# A minibinder against peptide-methionine (R)-S-oxide reductase

The target is a eukaryotic peptide-methionine (R)-S-oxide reductase.

Target sequence: MAAPGSVQKSEEEWRAVLSPEQFRILREKGTEPKFTGEYDKVFEEGVYNCSGCGTPLYKSTTKFDSGCGWPAFYEGLPGAINRSPDPDGRRTEITCAACGGHLGHVFKGEGHKVPTDERHCVNSVSVKLVPGKSTL

Starting binder: QKPLSEMTLEERLERNEKIYKEHDEESAEFYKRLKPRMKEYFEIVEAGYPKAEEYNMDGVGLNYEEKIKSMDEFIKGYKEYKKKQ

Co-folded model of the target and the binder:
Amino acid sequence: MAAPGSVQKSEEEWRAVLSPEQFRILREKGTEPKFTGEYDKVFEEGVYNCSGCGTPLYKSTTKFDSGCGWPAFYEGLPGAINRSPDPDGRRTEITCAACGGHLGHVFKGEGHKVPTDERHCVNSVSVKLVPGKSTL
Amino acid sequence: QKPLSEMTLEERLERNEKIYKEHDEESAEFYKRLKPRMKEYFEIVEAGYPKAEEYNMDGVGLNYEEKIKSMDEFIKGYKEYKKKQ
């Protein structure tokens, strides 16, 4: 796993390697519309990597159906996810620890029947599923 | 199959409807009702409507009928907001 902050690129370098949609979401903190994402209601086995830098972020085994219209995970891989409170204090942003790419937000205490009672609500554009059994 | 990034909104909606249908009939019926609303919803989000962020956090505890009503109210709210601009 890549160390925190280990992937650094300038804005121009990111624009050169990311699609416009990826750039808007990963770098400009955009949000994909509900129910349109690649991984909404998808439960295929594998590991979800950061779509910007390739760092593994979530095992499919932590994915659950929250009904929110985006992929939801209850736990990231060790050290993979940074958390940062939004300026308004209402939500907590989650980012790829390696490159700082915006993933979405984490919500706690909603009563989900999962080990952490957390919902990492993640834009599909921010991640890429690598299919196959996870050994991580 | 082409990457999602190369799909139109309509193609993405057709793809995701199939996924919802494979889940169960209630989910399929929800998505069928959702689809006619999605072009306008997408345009509102792309327009930068200030309440889109709040709507995006919403819906986890809602049943499918409530989700449809919530989207209708969101769209109505945008139309009222735009008239006042």

All structures and binding outcomes here are computed predictions, untested by experiment.

## Helices 1 and 2 and the loop after helix 3

The first variant makes the swaps R12Q/F30V in the starting binder, where R12 forms a salt bridge with target E21 and F30 rests against target F35. The pair makes for a far worse predicted binder, and the start remains the parent sequence. No reliable pose emerges. The lost charge, the lost ring or both may be responsible.

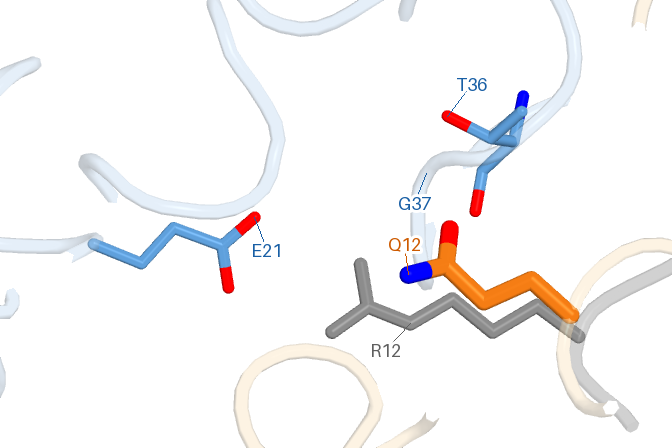
R12Q overlaid on the parent pose, with the old side chain gray, the new one orange and target E21, T36 and G37 blue. Only one of the repeated predictions is pictured each time, with dashes for its possible hydrogen bonds; the discussion ignores those that don't recur across predictions.

D58S changes a binder loop residue whose backbone hydrogen-bonds to target K34. Per the model, it probably leaves recognition intact. Serine keeps the bond, which presumably needs no particular side chain. Neutral variants like this one are not carried forward.

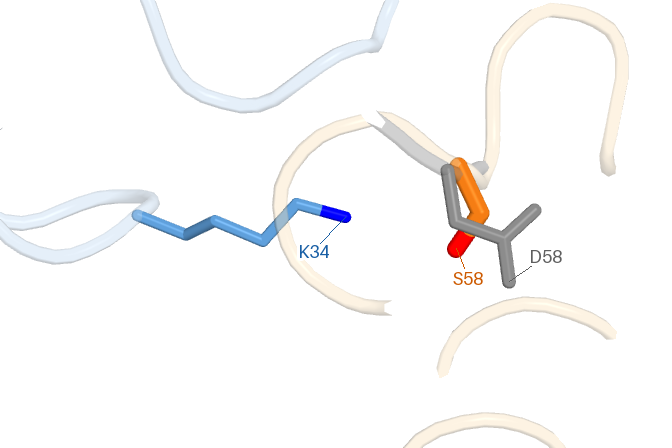
D58S beside target K34.

M38L alters a helix 2 methionine that only grazes target K34, F35 and T36. Compared with the parent sequence, it is predicted to preserve affinity. Binder L38 and K67 now meet target F35, while binder E53 loses its salt bridge to target R91. These changes may offset each other.

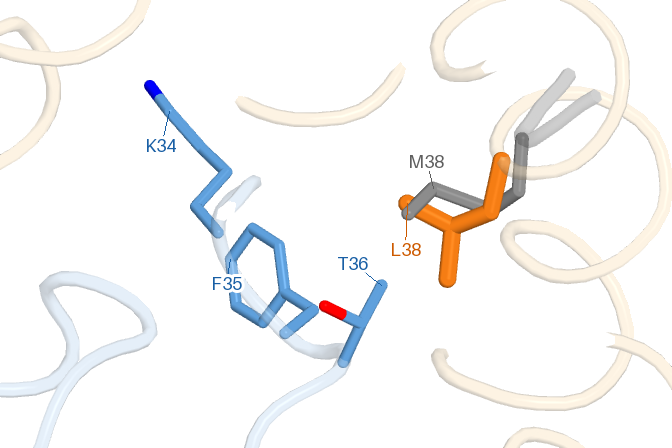
M38L with target K34, F35 and T36.

## Around target D40 and K41

Y20N replaces a helix 1 tyrosine that hydrogen-bonds to target D40 and lies against D40 and K41. With this swap, the binder is expected to fall far short of the parent sequence. The model cannot place it with confidence. Asparagine can form hydrogen bonds, but probably lacks the necessary reach and packing surface.

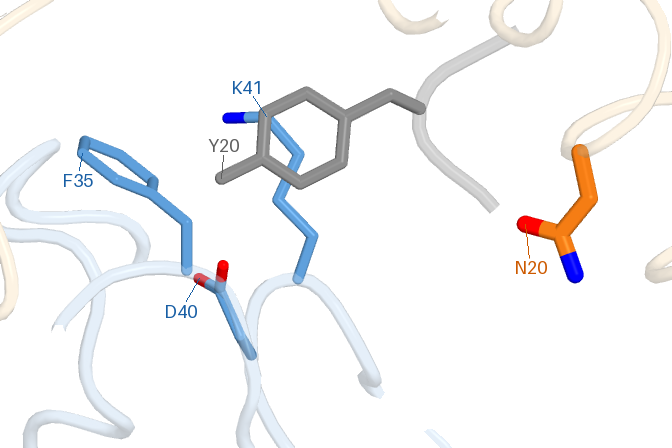
Y20N overlaid on the parent pose, with target F35, D40 and K41.

R12E/Y20E changes the binder's partners for target E21 and for target D40 and K41. According to the structural model, it sharply decreases binding, leaving no dependable pose. Each glutamate would face an acidic residue, so repulsion is plausible, although the effects cannot be separated.

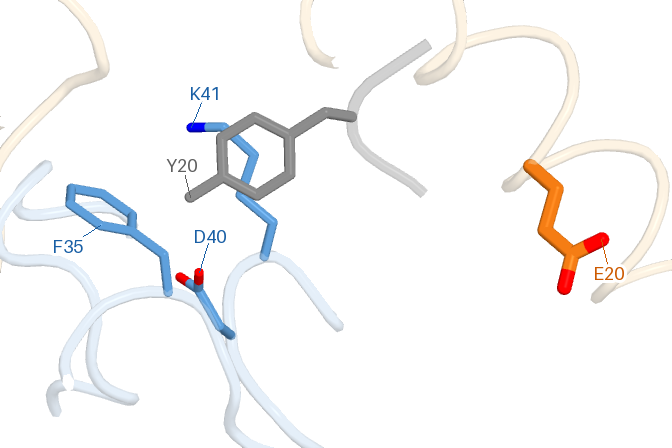
Y20E overlaid on the parent pose, near target F35, D40 and K41.

Y64L swaps a helix 4 tyrosine that just brushes target K41. For predicted binding, it is detrimental. Leucine makes no lasting target contact, and binder V60 loses touch with target C68. The tyrosine may act indirectly, by supporting the neighboring binder loop.

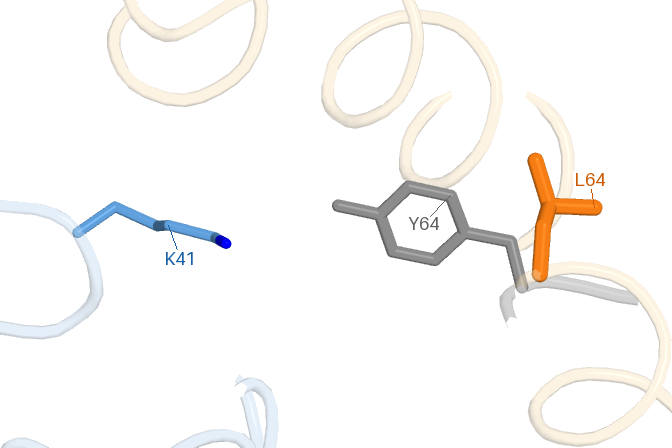
Y64L and target K41.

## Helix 1 and the region around helix 4

R15Y/V60Y introduces tyrosines in helix 1 and the loop before helix 4. Binder R15 leans on target E38 and hydrogen-bonds to its backbone, while V60 touches target C68 and R119. The pair makes for an essentially unchanged binder in the model.

Y15 reproduces the arginine's contacts, and Y60 meets target E110 and H112, bonding to the E110 backbone. Among other shifts, binder D58 gains a salt bridge to target R119, while binder Y41 loses its packing against target P33 and its bond to K34. The interface seems to trade contacts without net benefit.

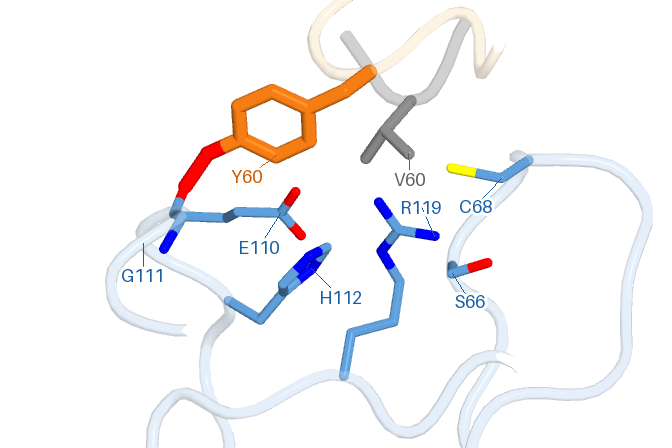
V60Y among target C68, E110, H112 and R119.

R12K exchanges the helix 1 arginine paired with target E21 for lysine. Per the model, recognition is probably unaffected. K12 retains the salt bridge, suggesting that either positive side chain can serve.

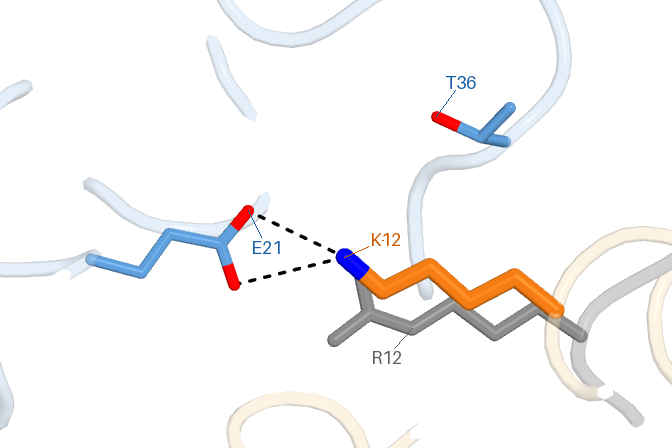
R12K with target E21 and T36.

I19M lengthens a helix 1 side chain that sits against target K41. Relative to the parent sequence, it is predicted to maintain affinity. Methionine spreads across target D40, K41 and V42. Binder N16 now touches target T36, and binder R15 moves its hydrogen bond from the backbone of target E38 to that of T36. The broader contact may be offset by the cost of ordering a flexible side chain.

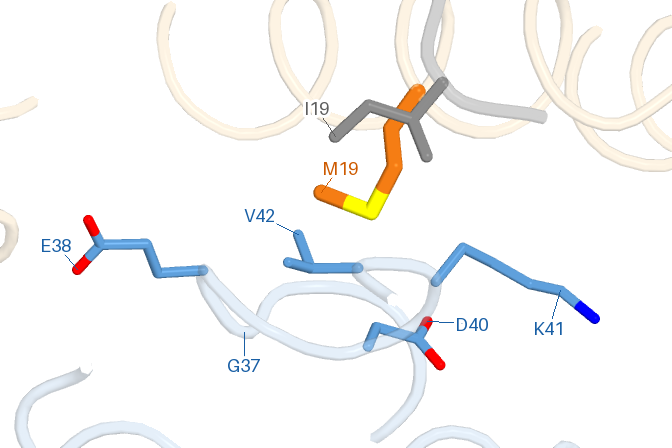
I19M near target E38, D40, K41 and V42.

Y64W puts a larger ring at the helix 4 position that skims target K41. As long as it is included, the binder is expected to underperform the parent sequence. Tryptophan finds no stable target contact. The contacts do not explain why tyrosine is preferred to both leucine and tryptophan; its fit within the binder may matter.

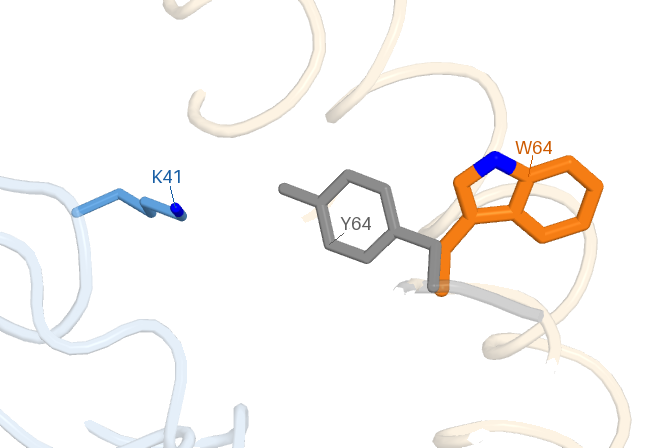
Y64W and target K41.

## Along the target loop from T31 to V42

N16L/E53Q changes binder N16, which hydrogen-bonds from helix 1 to the backbone of target F35 and G37, and E53, which pairs from helix 3 with target R91. According to the structural model, binding drops steeply, and no trustworthy pose remains. Leucine's side chain cannot hydrogen-bond and glutamine has no charge, so either swap could contribute.

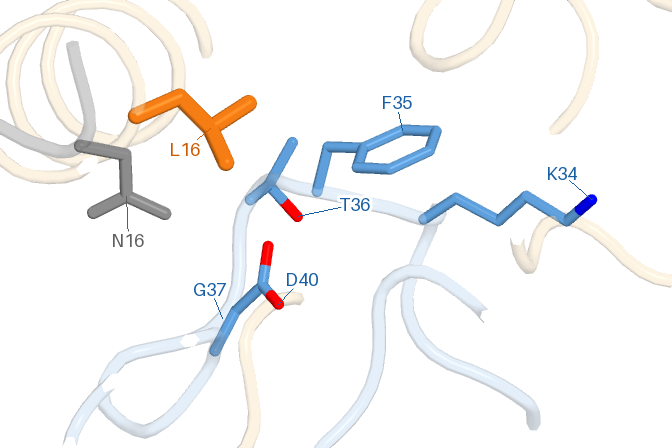
N16L overlaid on the parent pose, with target F35, T36 and G37.

R12E/M38Q reverses the charge facing target E21 and puts a polar group where methionine lightly touches target K34, F35 and T36. For computed binding, the combination is severely detrimental, and the binder's placement becomes uncertain. Repulsion from E21 would fit the other variants lacking a positive residue 12, but each of these carries a second swap.

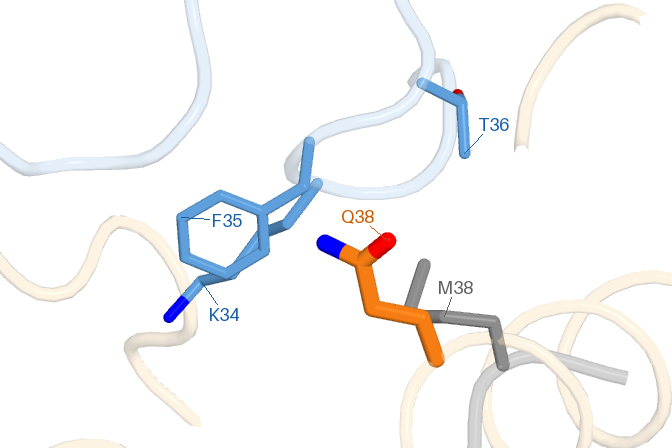
M38Q overlaid on the parent pose, with target K34, F35 and T36.

M38L/V45Q alters helix 2, where M38 has only glancing contact with target K34 through T36, and V45 with target T31. Against the target, it makes for a better predicted binder and becomes the parent sequence.

L38 settles against target T36, and Q45 grazes target R24 and P33. Binder N56 gains packing against target P33 and hydrogen bonds to the backbone of E32 and K34. Binder Y41 loses its bond to target K34, and E53 its salt bridge to target R91. Since M38L alone is neutral, V45Q probably contributes, by itself or together with the leucine.

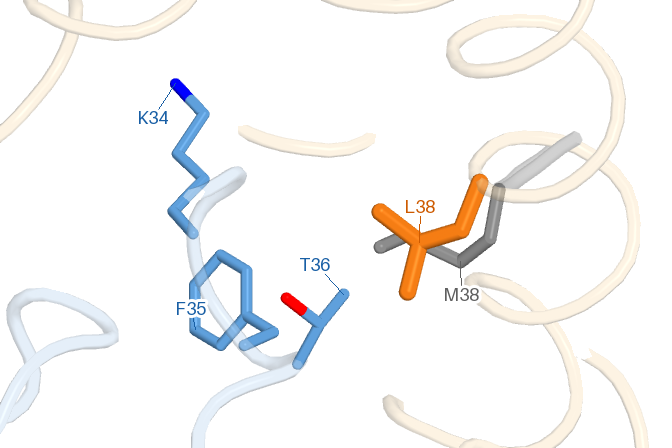
M38L in the double variant, beside target K34, F35 and T36.

S27R/E53W enlarges binder S27, a helix 2 residue at the edge of target K41, and E53, which in the new parent sequence hydrogen-bonds to target T31. Per the model, it probably impairs recognition greatly, with no credible pose. Arginine may repel K41, or tryptophan may crowd a polar site.

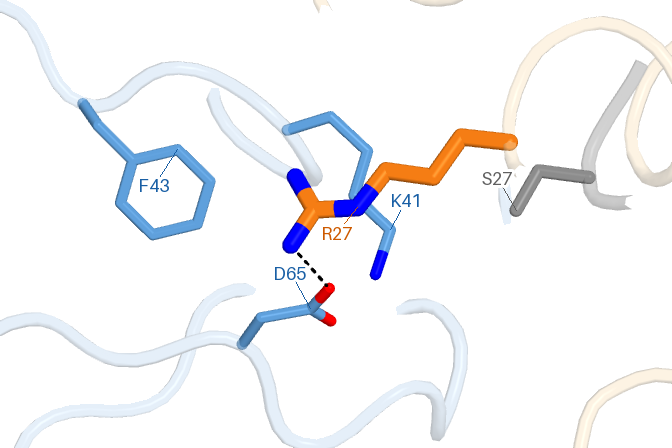
S27R with target K41, F43 and D65.

F42V shrinks a helix 2 residue lying against target P33 and T36. Compared with the parent sequence, it is predicted to enhance affinity, and it is carried forward. Valine still meets P33, and binder L38 gains contact with target F35, though binder N56 parts from P33. The smaller side chain may let the helix sit more comfortably against the loop.

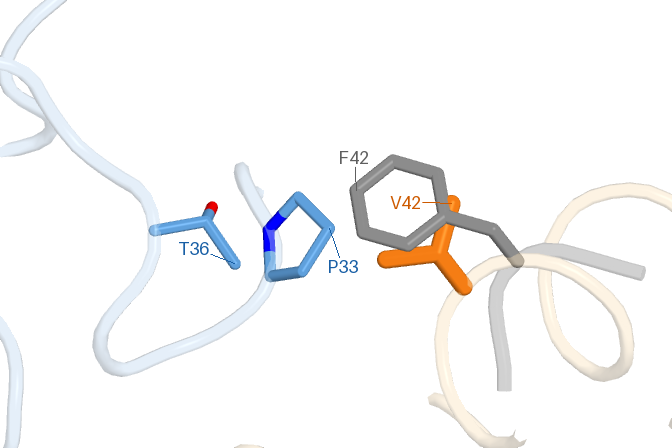
F42V beside target P33 and T36.

L4F places a ring in the binder's N-terminal loop, where leucine touches target E38. For modelled binding, the swap is beneficial, and it joins the parent sequence. F4 covers target G37 as well as E38. Glycine leaves the backbone exposed, which likely suits a flat aromatic face.

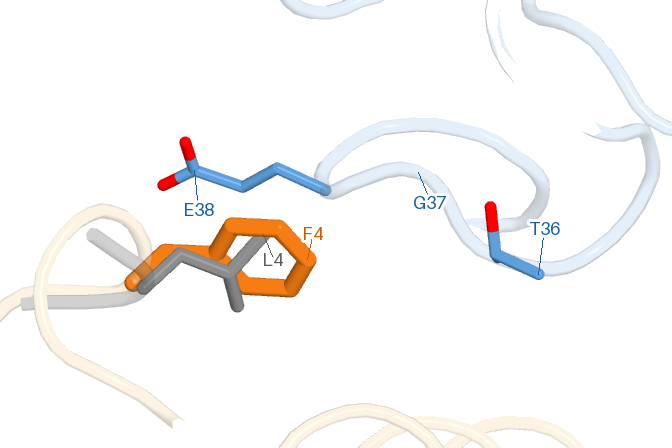
L4F with target T36, G37 and E38.

I19V shortens the helix 1 residue resting on target K41. With it, the binder is expected to track the parent sequence closely, so isoleucine stays. Valine still reaches K41, although binder N56 loses contact with target T31, and binder K67 with target F35. As with methionine, modest nonpolar contact appears sufficient.

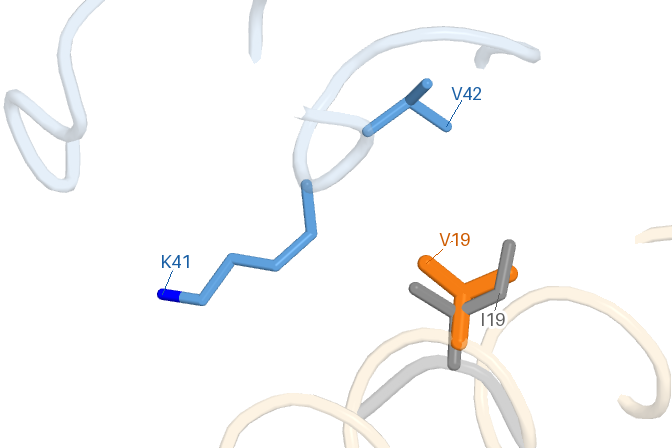
I19V beside target K41 and V42.

## The interface as a whole

The best design carries L4F/M38L/F42V/V45Q. It is predicted to bind far better than the start, through a confidently modelled interface.

Final binder: QKPFSEMTLEERLERNEKIYKEHDEESAEFYKRLKPRLKEYVEIQEAGYPKAEEYNMDGVGLNYEEKIKSMDEFIKGYKEYKKKQ

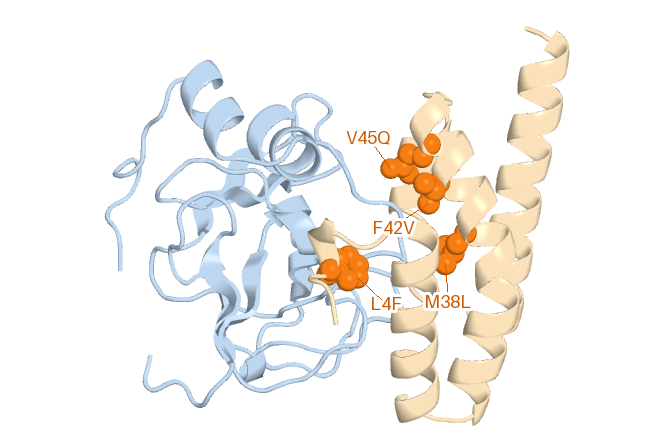
The final complex, with the target pale blue, the binder pale orange and side chains that differ from the start as orange spheres.

The predictions favor a binder that cradles the target loop from T31 to V42. Binder F30, L34 and L38 give target F35 nonpolar surroundings, while binder R15, N16, Y31, Y41 and Q45 hydrogen-bond to the loop's backbone. Compact valine is preferred to phenylalanine at binder position 42, beside target P33, and an aromatic ring is preferred at position 4, over target G37 and E38.

They also favor tyrosine at binder position 20, against target D40 and K41, and probably a positive charge at position 12, opposite target E21. Binder position 19 accepts several nonpolar side chains, and position 58 accepts serine.

The clearest swaps to avoid are Y20N and replacement of Y64 by leucine or tryptophan. With evidence only from paired swaps, the predictions also caution against acids facing target E21 or D40, loss of the hydrogen bonds from binder N16, and bulky residues at binder positions 27 and 53.